Fitting a minibinder to a TetR regulatory protein

An arginine on a loop marks one end of the binding site on this target, a TetR regulatory protein from Streptomycetaceae. From there, a largely nonpolar surface runs toward two more arginines on a helix. The binder, 66 residues long, lays two helices along it.

Target sequence: MLPVRADAQRNAARVLAAARRAVASAGLDVSYHEIAREAGVGVGTVYRRYPERGQLMAAVLGDILAELIDTAHRALDCDDAWEGFSSLFTGLALRTAQNAGLSGSLDQHGGPAVAEQRDQLLDLTRRVVERAQREGRLRRDLSWQVVLQLTGAAAAQGCVLGLEPDPAHRHHRAVTVLLDGLRAGGR

Starting binder sequence: PPVSLREFLRRLRRFYEEMAEEMARYFEENPRISEEERRAIMAYFMDKMDALFEALERQARERERA

The two are predicted to dock like this:
């Protein structure tokens, strides 16, 4: 691969990462100028890559989903089923808070690729939860769908309190309480 | 073994009641958040909590019948 192509790919990754941070901190109306500044590129570079705002937001959502899918795969490969589950649960709770506002604004911009990612993540999440239940690490008296709803509950609290100086602290507390109540005795 | 589903529900309700109180205090301490935003945020939070507890209560009832 030529160095120029690798540089273009690194620039694209920086723009997307900056966009994710900017949306998380400033909301869905963050300017391309702010994203460009955070990414260390000219604003024209951001506009050229994402001519329409819906394309940028869909890319941000797709990147979040790809990260979660990767986490779910690692969770299935984890020897300790509780560790795998708790890692995925925590990731889902954190990213669902970032995702909820974005998803509501981008229903028409998500497209088939995002829908496929969501379906894949759902199936992987089911498998992670059901494995942990089978191995006696996660309580068995809740369906996997209800366990998934608990990530939404933690996310709702974190999403609301993202307006305060230390939202990670409060979000972590909710996740800790939920995981404690979900853990089965298997030592 | 994990705590019973009823006890988990009880602990979770208490925790989220505490969170709602913390949110109310946060809004009072942060006046730049408009009344409209406060109502929308609280409504979103309460809608999610209501849906969760309804699902948990349903599973608890199913366990009691089984």
């Amino acid at each position: 691969m030529l160095p120029v192509r690798a540089d273009a790919q690194r620039n694209a990754a920086r723009v997307l990462a900056a966009a994710r941070r900017a949306v998380a901190s400033a909301g869905l109306d963050v300017s391309y100028h702010e994203i460009a500044r955070e990414a260390g590129v000219g604003v024209g570079t951001v506009y050229r890559r994402y001519p329409e705002r819906g394309q940028l937001m869909a890319a941000v959502l797709g990147d979040i989903l790809a990260e979660l899918i990767d986490t779910a795969h690692r969770a299935l490969d984890c020897d300790d089923a509780w560790e795998g589950f708790s890692s995925l649960f925590t990731g889902l709770a954190l990213r669902t808070a970032q995702n909820a506002g974005l998803s509501g604004s981008l229903d028409q911009h998500g497209g088939p690729a995002v829908a496929e990612q969501r379906d894949q993540l759902l199936d992987l999440t089911r498998r992670v939860v059901e494995r942990a239940q089978r191995e006696g690490r996660l309580r068995r008296d809740l369906s996997w769908q209800v366990v998934l709803q608990l990530t939404g509950a933690a996310a709702a609290q974190g999403c609301v309190l993202g307006l305060e100086p230390d939202p990670a602290h409060r979000h972590h507390r909710a996740v800790t309480v939920l995981l404690d109540g979900l853990r089965a005795g298997g030592r | 073994p994990p705590v019973s589903l009823r006890e988990f529900l009880r602990r979770l309700r208490r925790f989220y009641e505490e969170m709602a109180e913390e949110m109310a205090r946060y809004f009072e301490e942060n006046p730049r958040i408009s009344e409209e935003e406060r109502r929308a945020i609280m409504a979103y939070f309460m809608d999610k909590m209501d849906a969760l507890f309804e699902a948990l209560e349903r599973q608890a009832r199913e366990r009691e019948r089984a």

All structures and binding effects here are computed estimates, untested by experiment. Each step makes one or more swaps in the template, meaning the best design so far, and is compared with it.

Problem: What is the predicted binding outcome of swapping Ala51 to Gly?

Solution: No meaningful shift, so the template stays. Either residue, on the binder's second helix, only grazes target Gln149, suggesting that the methyl group adds little. Elsewhere, binder Tyr16 gains a hydrogen bond to the backbone of target Ala153.

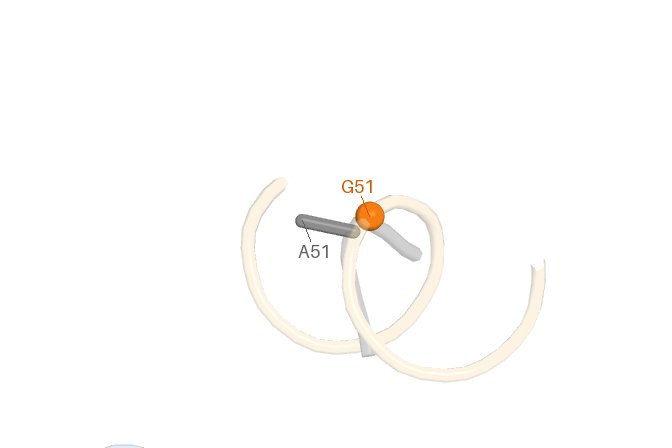
Ala51 to Gly, with old in gray and new in orange; target residues, blue in close-ups, are too distant to appear. In every panel, a dashed line is a polar contact in that particular model; the discussion ignores those that don't recur across predictions.

Problem: Does Glu22 to Ile make the binder stickier?

Solution: No, it is predicted to be less sticky. Glu22, on the first helix, forms salt bridges with target Arg170 and Arg173. The variant cannot be placed reliably on the target, plausibly because isoleucine offers those arginines no opposite charge.

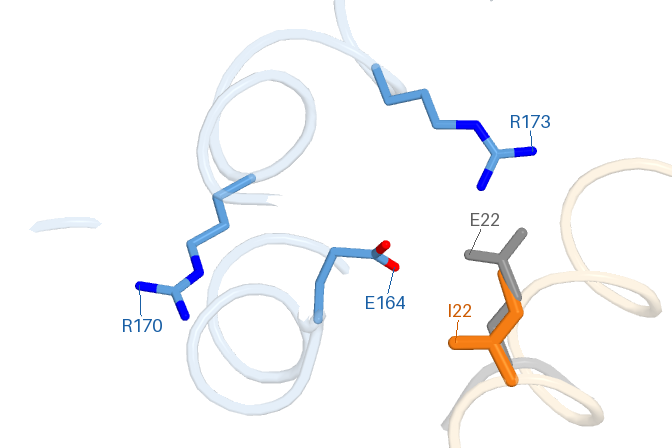
Glu22 to Ile, beside target Glu164, Arg170 and Arg173.

Problem: How should Phe8 to Trp with Lys48 to Val compare with the template?

Solution: Binding is expected to improve, and both swaps are kept. On the first helix, Phe8 meets target Arg139 and Gly181; the larger tryptophan also reaches Leu150, Leu178 and Leu182. On the second, valine rests on target Ala156, as lysine did. Binder Tyr16 and Ala51 gain hydrogen bonds to target Ala153 and Gln149, while binder Gln59 loses one to the side chain of target Ser143. Better nonpolar burial may explain the gain, but neither swap can be credited alone.

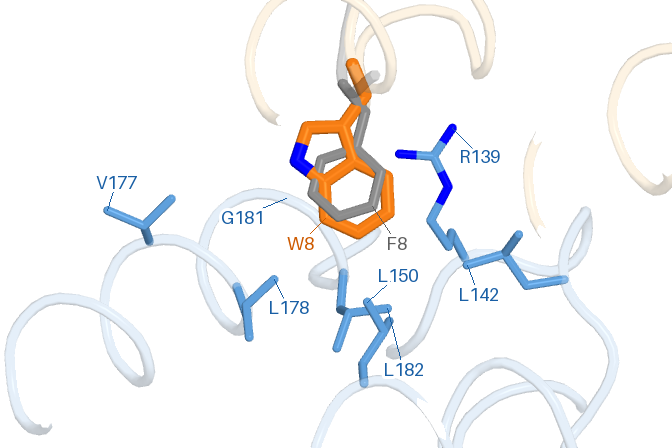
Phe8 to Trp, among target residues including Arg139, Leu150, Leu178 and Leu182.

Problem: What is the modelled outcome of Glu37 to Lys?

Solution: An improvement, and Lys37 joins the template. Glutamate, early in the second helix, has no lasting target contact, and lysine merely brushes target Leu163. That hardly explains the gain, though the reversed charge might act at a distance.

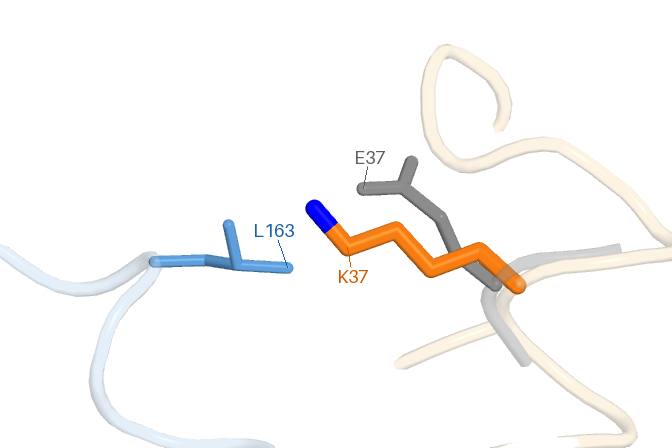
Glu37 to Lys, near target Leu163.

Problem: Is the binder stickier with Gln59 to Asp?

Solution: No, it is predicted to be far less sticky. Late in the second helix, Gln59 lies against target Leu142 and Val146 and hydrogen bonds to the Ser143 backbone. Aspartate keeps these contacts and adds a bond to the serine side chain, but binder Trp8 loses target Arg139 and binder Ala51 loses its bond to target Gln149. A charge beside nonpolar residues may cost more than the new contacts repay.

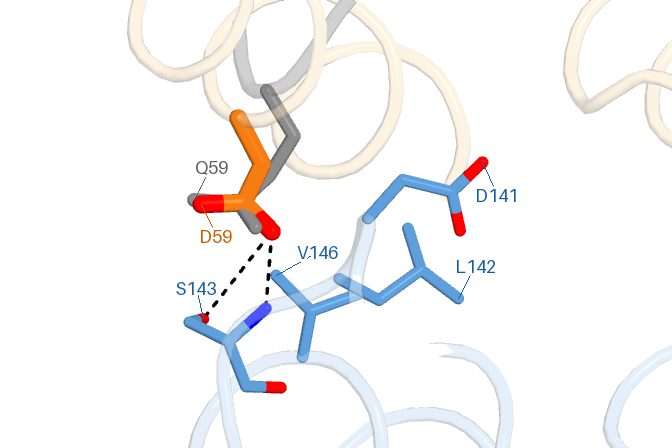
Gln59 to Asp, with target Asp141, Leu142, Ser143 and Val146.

Problem: Relative to the template, what is expected of Ala55 to Gly?

Solution: Predicted binding is greatly impaired. Ala55, on the second helix, lightly touches target Val146 and Gln149. Glycine holds neither, and binder Ala51 loses its bond to Gln149. Glycine's flexibility may loosen the helix here.

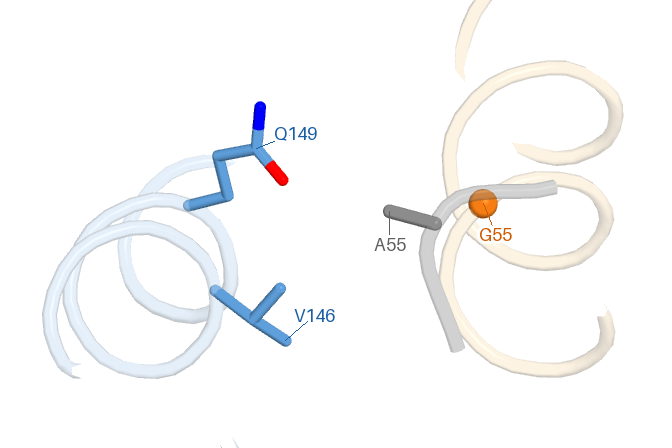
Ala55 to Gly, opposite target Val146 and Gln149.

Problem: What does Val48 to His do to computed binding?

Solution: It brings a large reduction. Histidine still meets target Ala156, but binder Tyr16 stops packing against target Ala153, and binder Ala51 loses its hydrogen bond. The bulkier, polar ring may disturb the fit nearby.

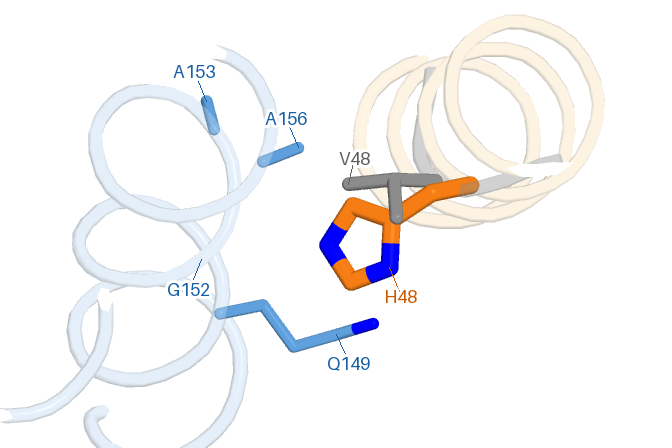
Val48 to His, with target Gln149, Gly152, Ala153 and Ala156.

Problem: Does Lys37 to Tyr make the binder stickier?

Solution: No, less sticky in the prediction. The light touch on target Leu163 disappears, as does binder Tyr16's packing against target Ala153. Since lysine beats both glutamate and tyrosine, positive charge may be what helps here.

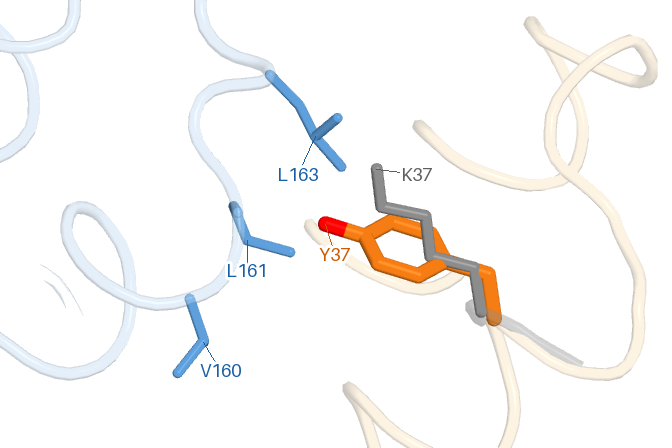
Lys37 to Tyr, near target Val160, Leu161 and Leu163.

Problem: How should Val48 to Glu fare against the template?

Solution: Binding is expected to be impaired. Glutamate gives up valine's contact with target Ala156, and binder Ala51 loses its hydrogen bond. The alanine surface presumably offers nothing to satisfy a carboxylate.

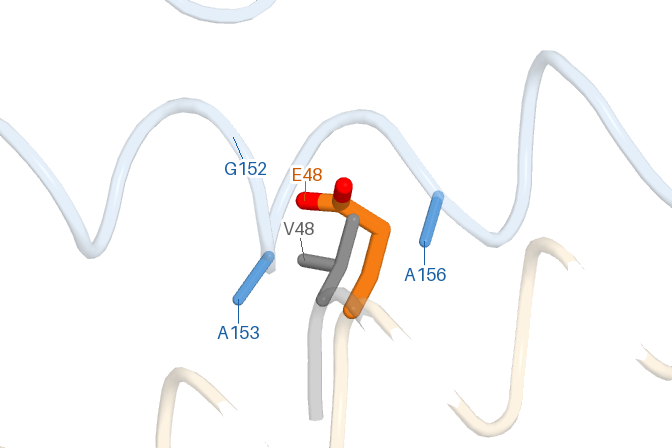
Val48 to Glu, facing target Gly152, Ala153 and Ala156.

Problem: What is the predicted binding outcome of Leu5 to Phe with Phe45 to Tyr?

Solution: A large reduction. Leu5, early in the first helix, sits against target Asp141 and Leu142, while Phe45, on the second, covers target Ala156. The variant has no dependable bound arrangement, so contacts cannot show whether the added bulk, the new hydroxyl or both are responsible.

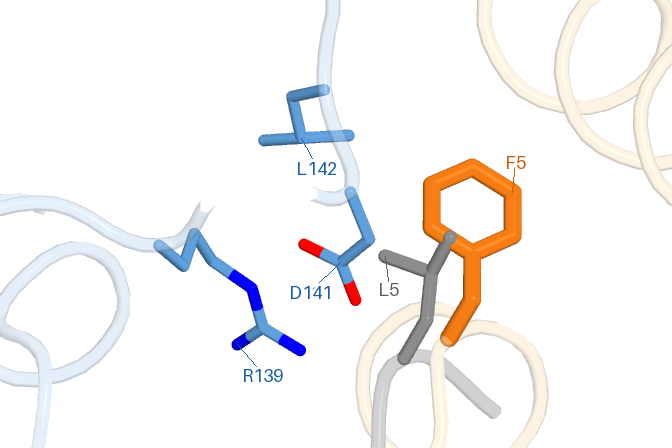
Leu5 to Phe, beside target Arg139, Asp141 and Leu142.

Problem: Is the binder stickier with Val48 to Met?

Solution: No, it is modelled as less sticky. Methionine keeps target Ala156 and reaches Gly152, and binder Glu22 gains a hydrogen bond to target Gln157. These added contacts do not explain the decline; perhaps a long, flexible chain is costlier to hold still than compact valine.

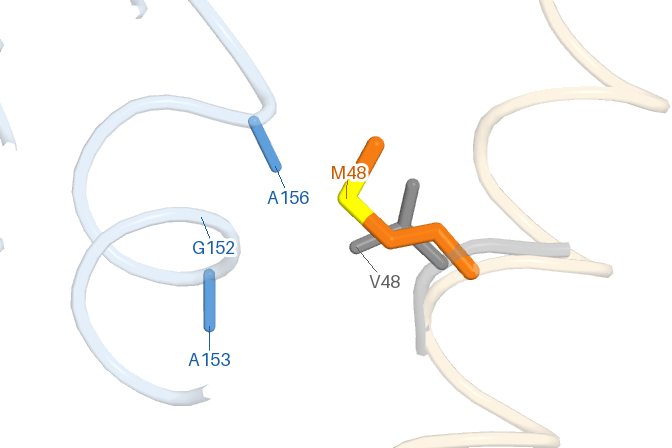
Val48 to Met, facing target Gly152, Ala153 and Ala156.

Problem: What is expected of Tyr16 to Val with Gln59 to Ser?

Solution: Predicted binding falls far below the template's. Tyr16, midway along the first helix, both leans on target Ala153 and bonds to its backbone; valine does neither. Ser59 loses the bond to target Ser143 and only skims Asp141, Leu142 and Val146. Both replacements may be too short, but their effects cannot be separated.

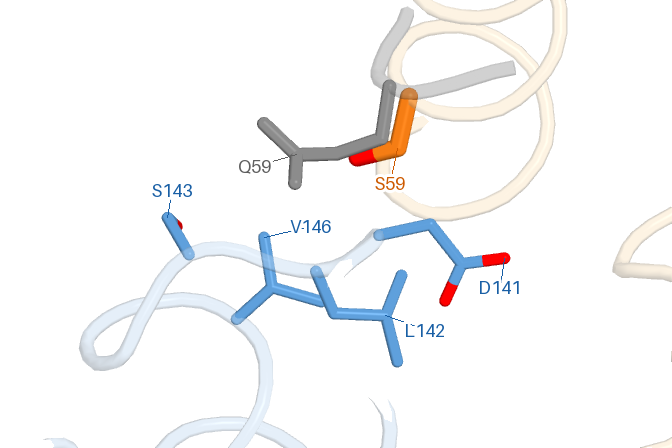
Gln59 to Ser, with target Asp141, Leu142, Ser143 and Val146.

Problem: What is the computed binding outcome of Val3 to Pro with Tyr16 to Gln?

Solution: A large reduction. In the binder's opening loop, proline preserves the backbone hydrogen bond to target Arg139. Gln16, however, loses hold of target Ala153, and binder Leu12 leaves target Leu178. The missing ring is a plausible cause, though proline may contribute.

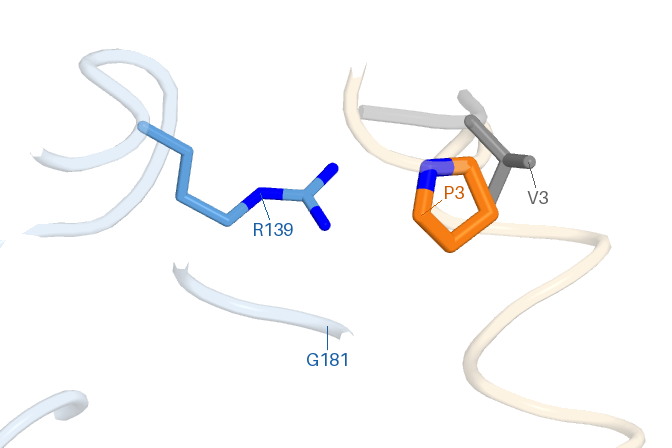
Val3 to Pro, near target Arg139 and Gly181.

Problem: Does Tyr16 to Phe make the binder stickier?

Solution: No, it is predicted to be about equally sticky, and Tyr16 stays. Phenylalanine loses the hydrogen bond and just grazes target Ala153 and Leu178, while binder Tyr44 and Leu56 pick up target Ala156 and Val146. Alongside the valine and glutamine variants, this suggests that the ring matters more than its hydroxyl.

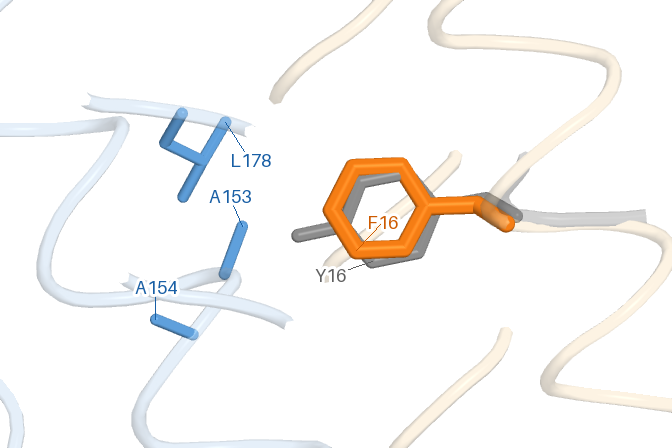
Tyr16 to Phe, with target Ala153, Ala154 and Leu178.

Problem: How should Leu5 to Arg with Phe27 to Leu compare with the template?

Solution: Binding is expected to be greatly impaired, and the variant's placement is uncertain. Arginine puts a charge where leucine met target Asp141 and Leu142. Phe27, late in the first helix, only brushes target Val160 but might support the binder's own fold. Either swap could be responsible.

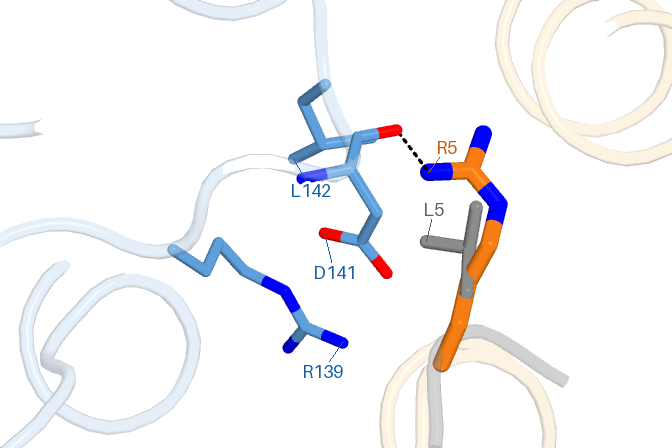
Leu5 to Arg, beside target Arg139, Asp141 and Leu142.

Problem: What is the predicted binding outcome of Leu52 to Thr?

Solution: An improvement, and Thr52 enters the template. Leucine, on the second helix, contacts target Leu150 and Ala153, whereas threonine keeps only Ala153. The contacts alone do not explain this, though a smaller side chain may let the helix settle more comfortably.

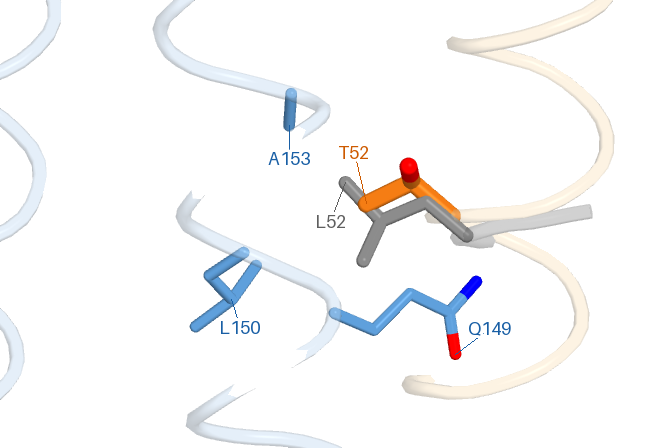
Leu52 to Thr, opposite target Gln149, Leu150 and Ala153.

Problem: Do Pro2 to Met and Gln59 to Asp together make the binder stickier?

Solution: No, far less sticky by prediction. In the opening loop, methionine retains proline's contact with target Arg139 but loses Ala184. Asp59 bonds to target Ser143 but leaves Leu142. Aspartate's earlier showing alone suggests it could account for the drop, leaving methionine's effect unknown.

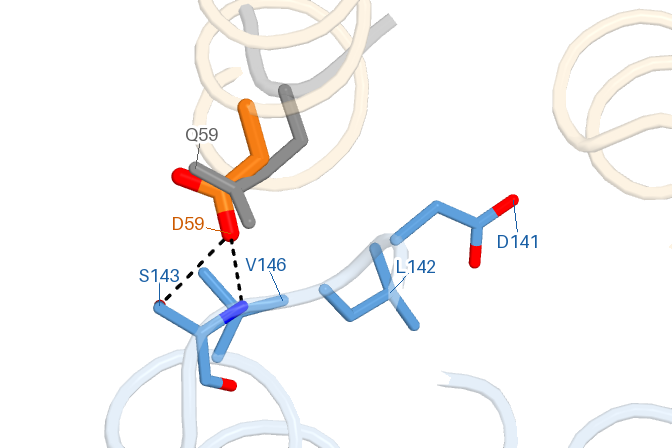
Gln59 to Asp, made alongside Pro2 to Met, with target Asp141, Leu142, Ser143 and Val146.

Problem: What is expected of Val3 to Pro with Gln59 to Asp?

Solution: Modelled binding is much poorer than the template's. Pro3 keeps the backbone bond to target Arg139, but Asp59 loses target Val146. Binder Pro2 and Tyr26 also come away from target Arg139 and Leu163. Aspartate is again the likelier cause, although proline is never tested alone.

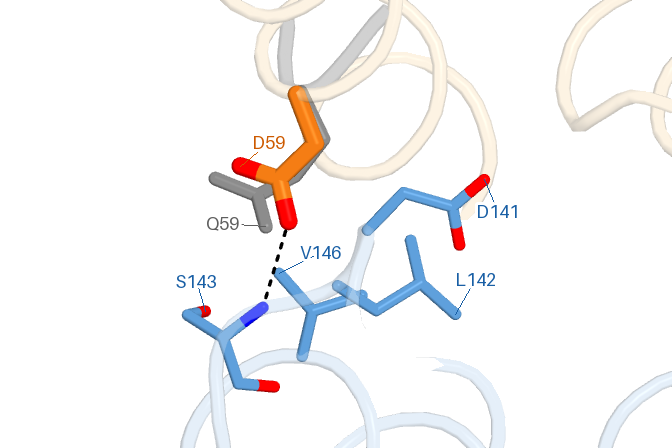
Gln59 to Asp, made alongside Val3 to Pro, with target Asp141, Leu142, Ser143 and Val146.

The best design carries Phe8 to Trp, Glu37 to Lys, Lys48 to Val and Leu52 to Thr. It is predicted to bind far better than the starting design, with a confidently modelled interface.

Final binder sequence: PPVSLREWLRRLRRFYEEMAEEMARYFEENPRISEEKRRAIMAYFMDVMDATFEALERQARERERA

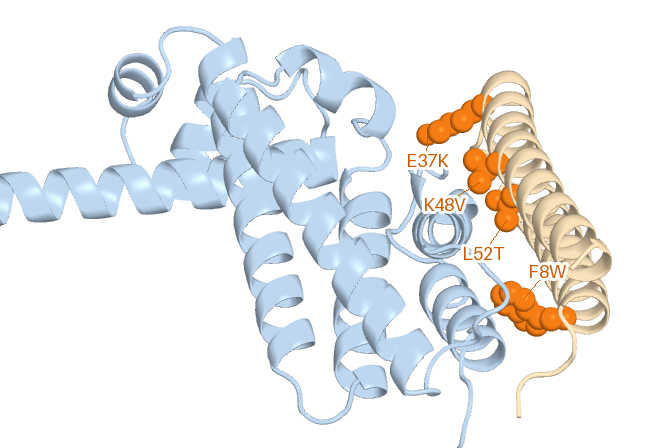
The final complex, with the target pale blue, the binder pale orange and the changed side chains as orange spheres.

The predictions favor a nonpolar binder face with polar anchors at its ends. On the first helix, a large aromatic at position 8 sits among target Leu150, Leu178 and Leu182, with binder Leu5, Leu12 and Phe15 extending the packing. Position 16 appears to need an aromatic ring near target Ala153, and position 22 an acid for target Arg170 and Arg173.

On the second helix, they favor compact side chains, Val48 and Thr52, opposite target Ala156 and Ala153. They also prefer alanine at 55, lysine at the peripheral position 37, and neutral glutamine at 59 to reach the backbone of target Ser143. The swaps to avoid, by these estimates, are isoleucine at 22, tyrosine at 37, bulky or acidic residues at 48, glycine at 55 and aspartate at 59. Replacing Leu5 or removing the ring at 16 also looks risky, though that evidence comes only from paired swaps.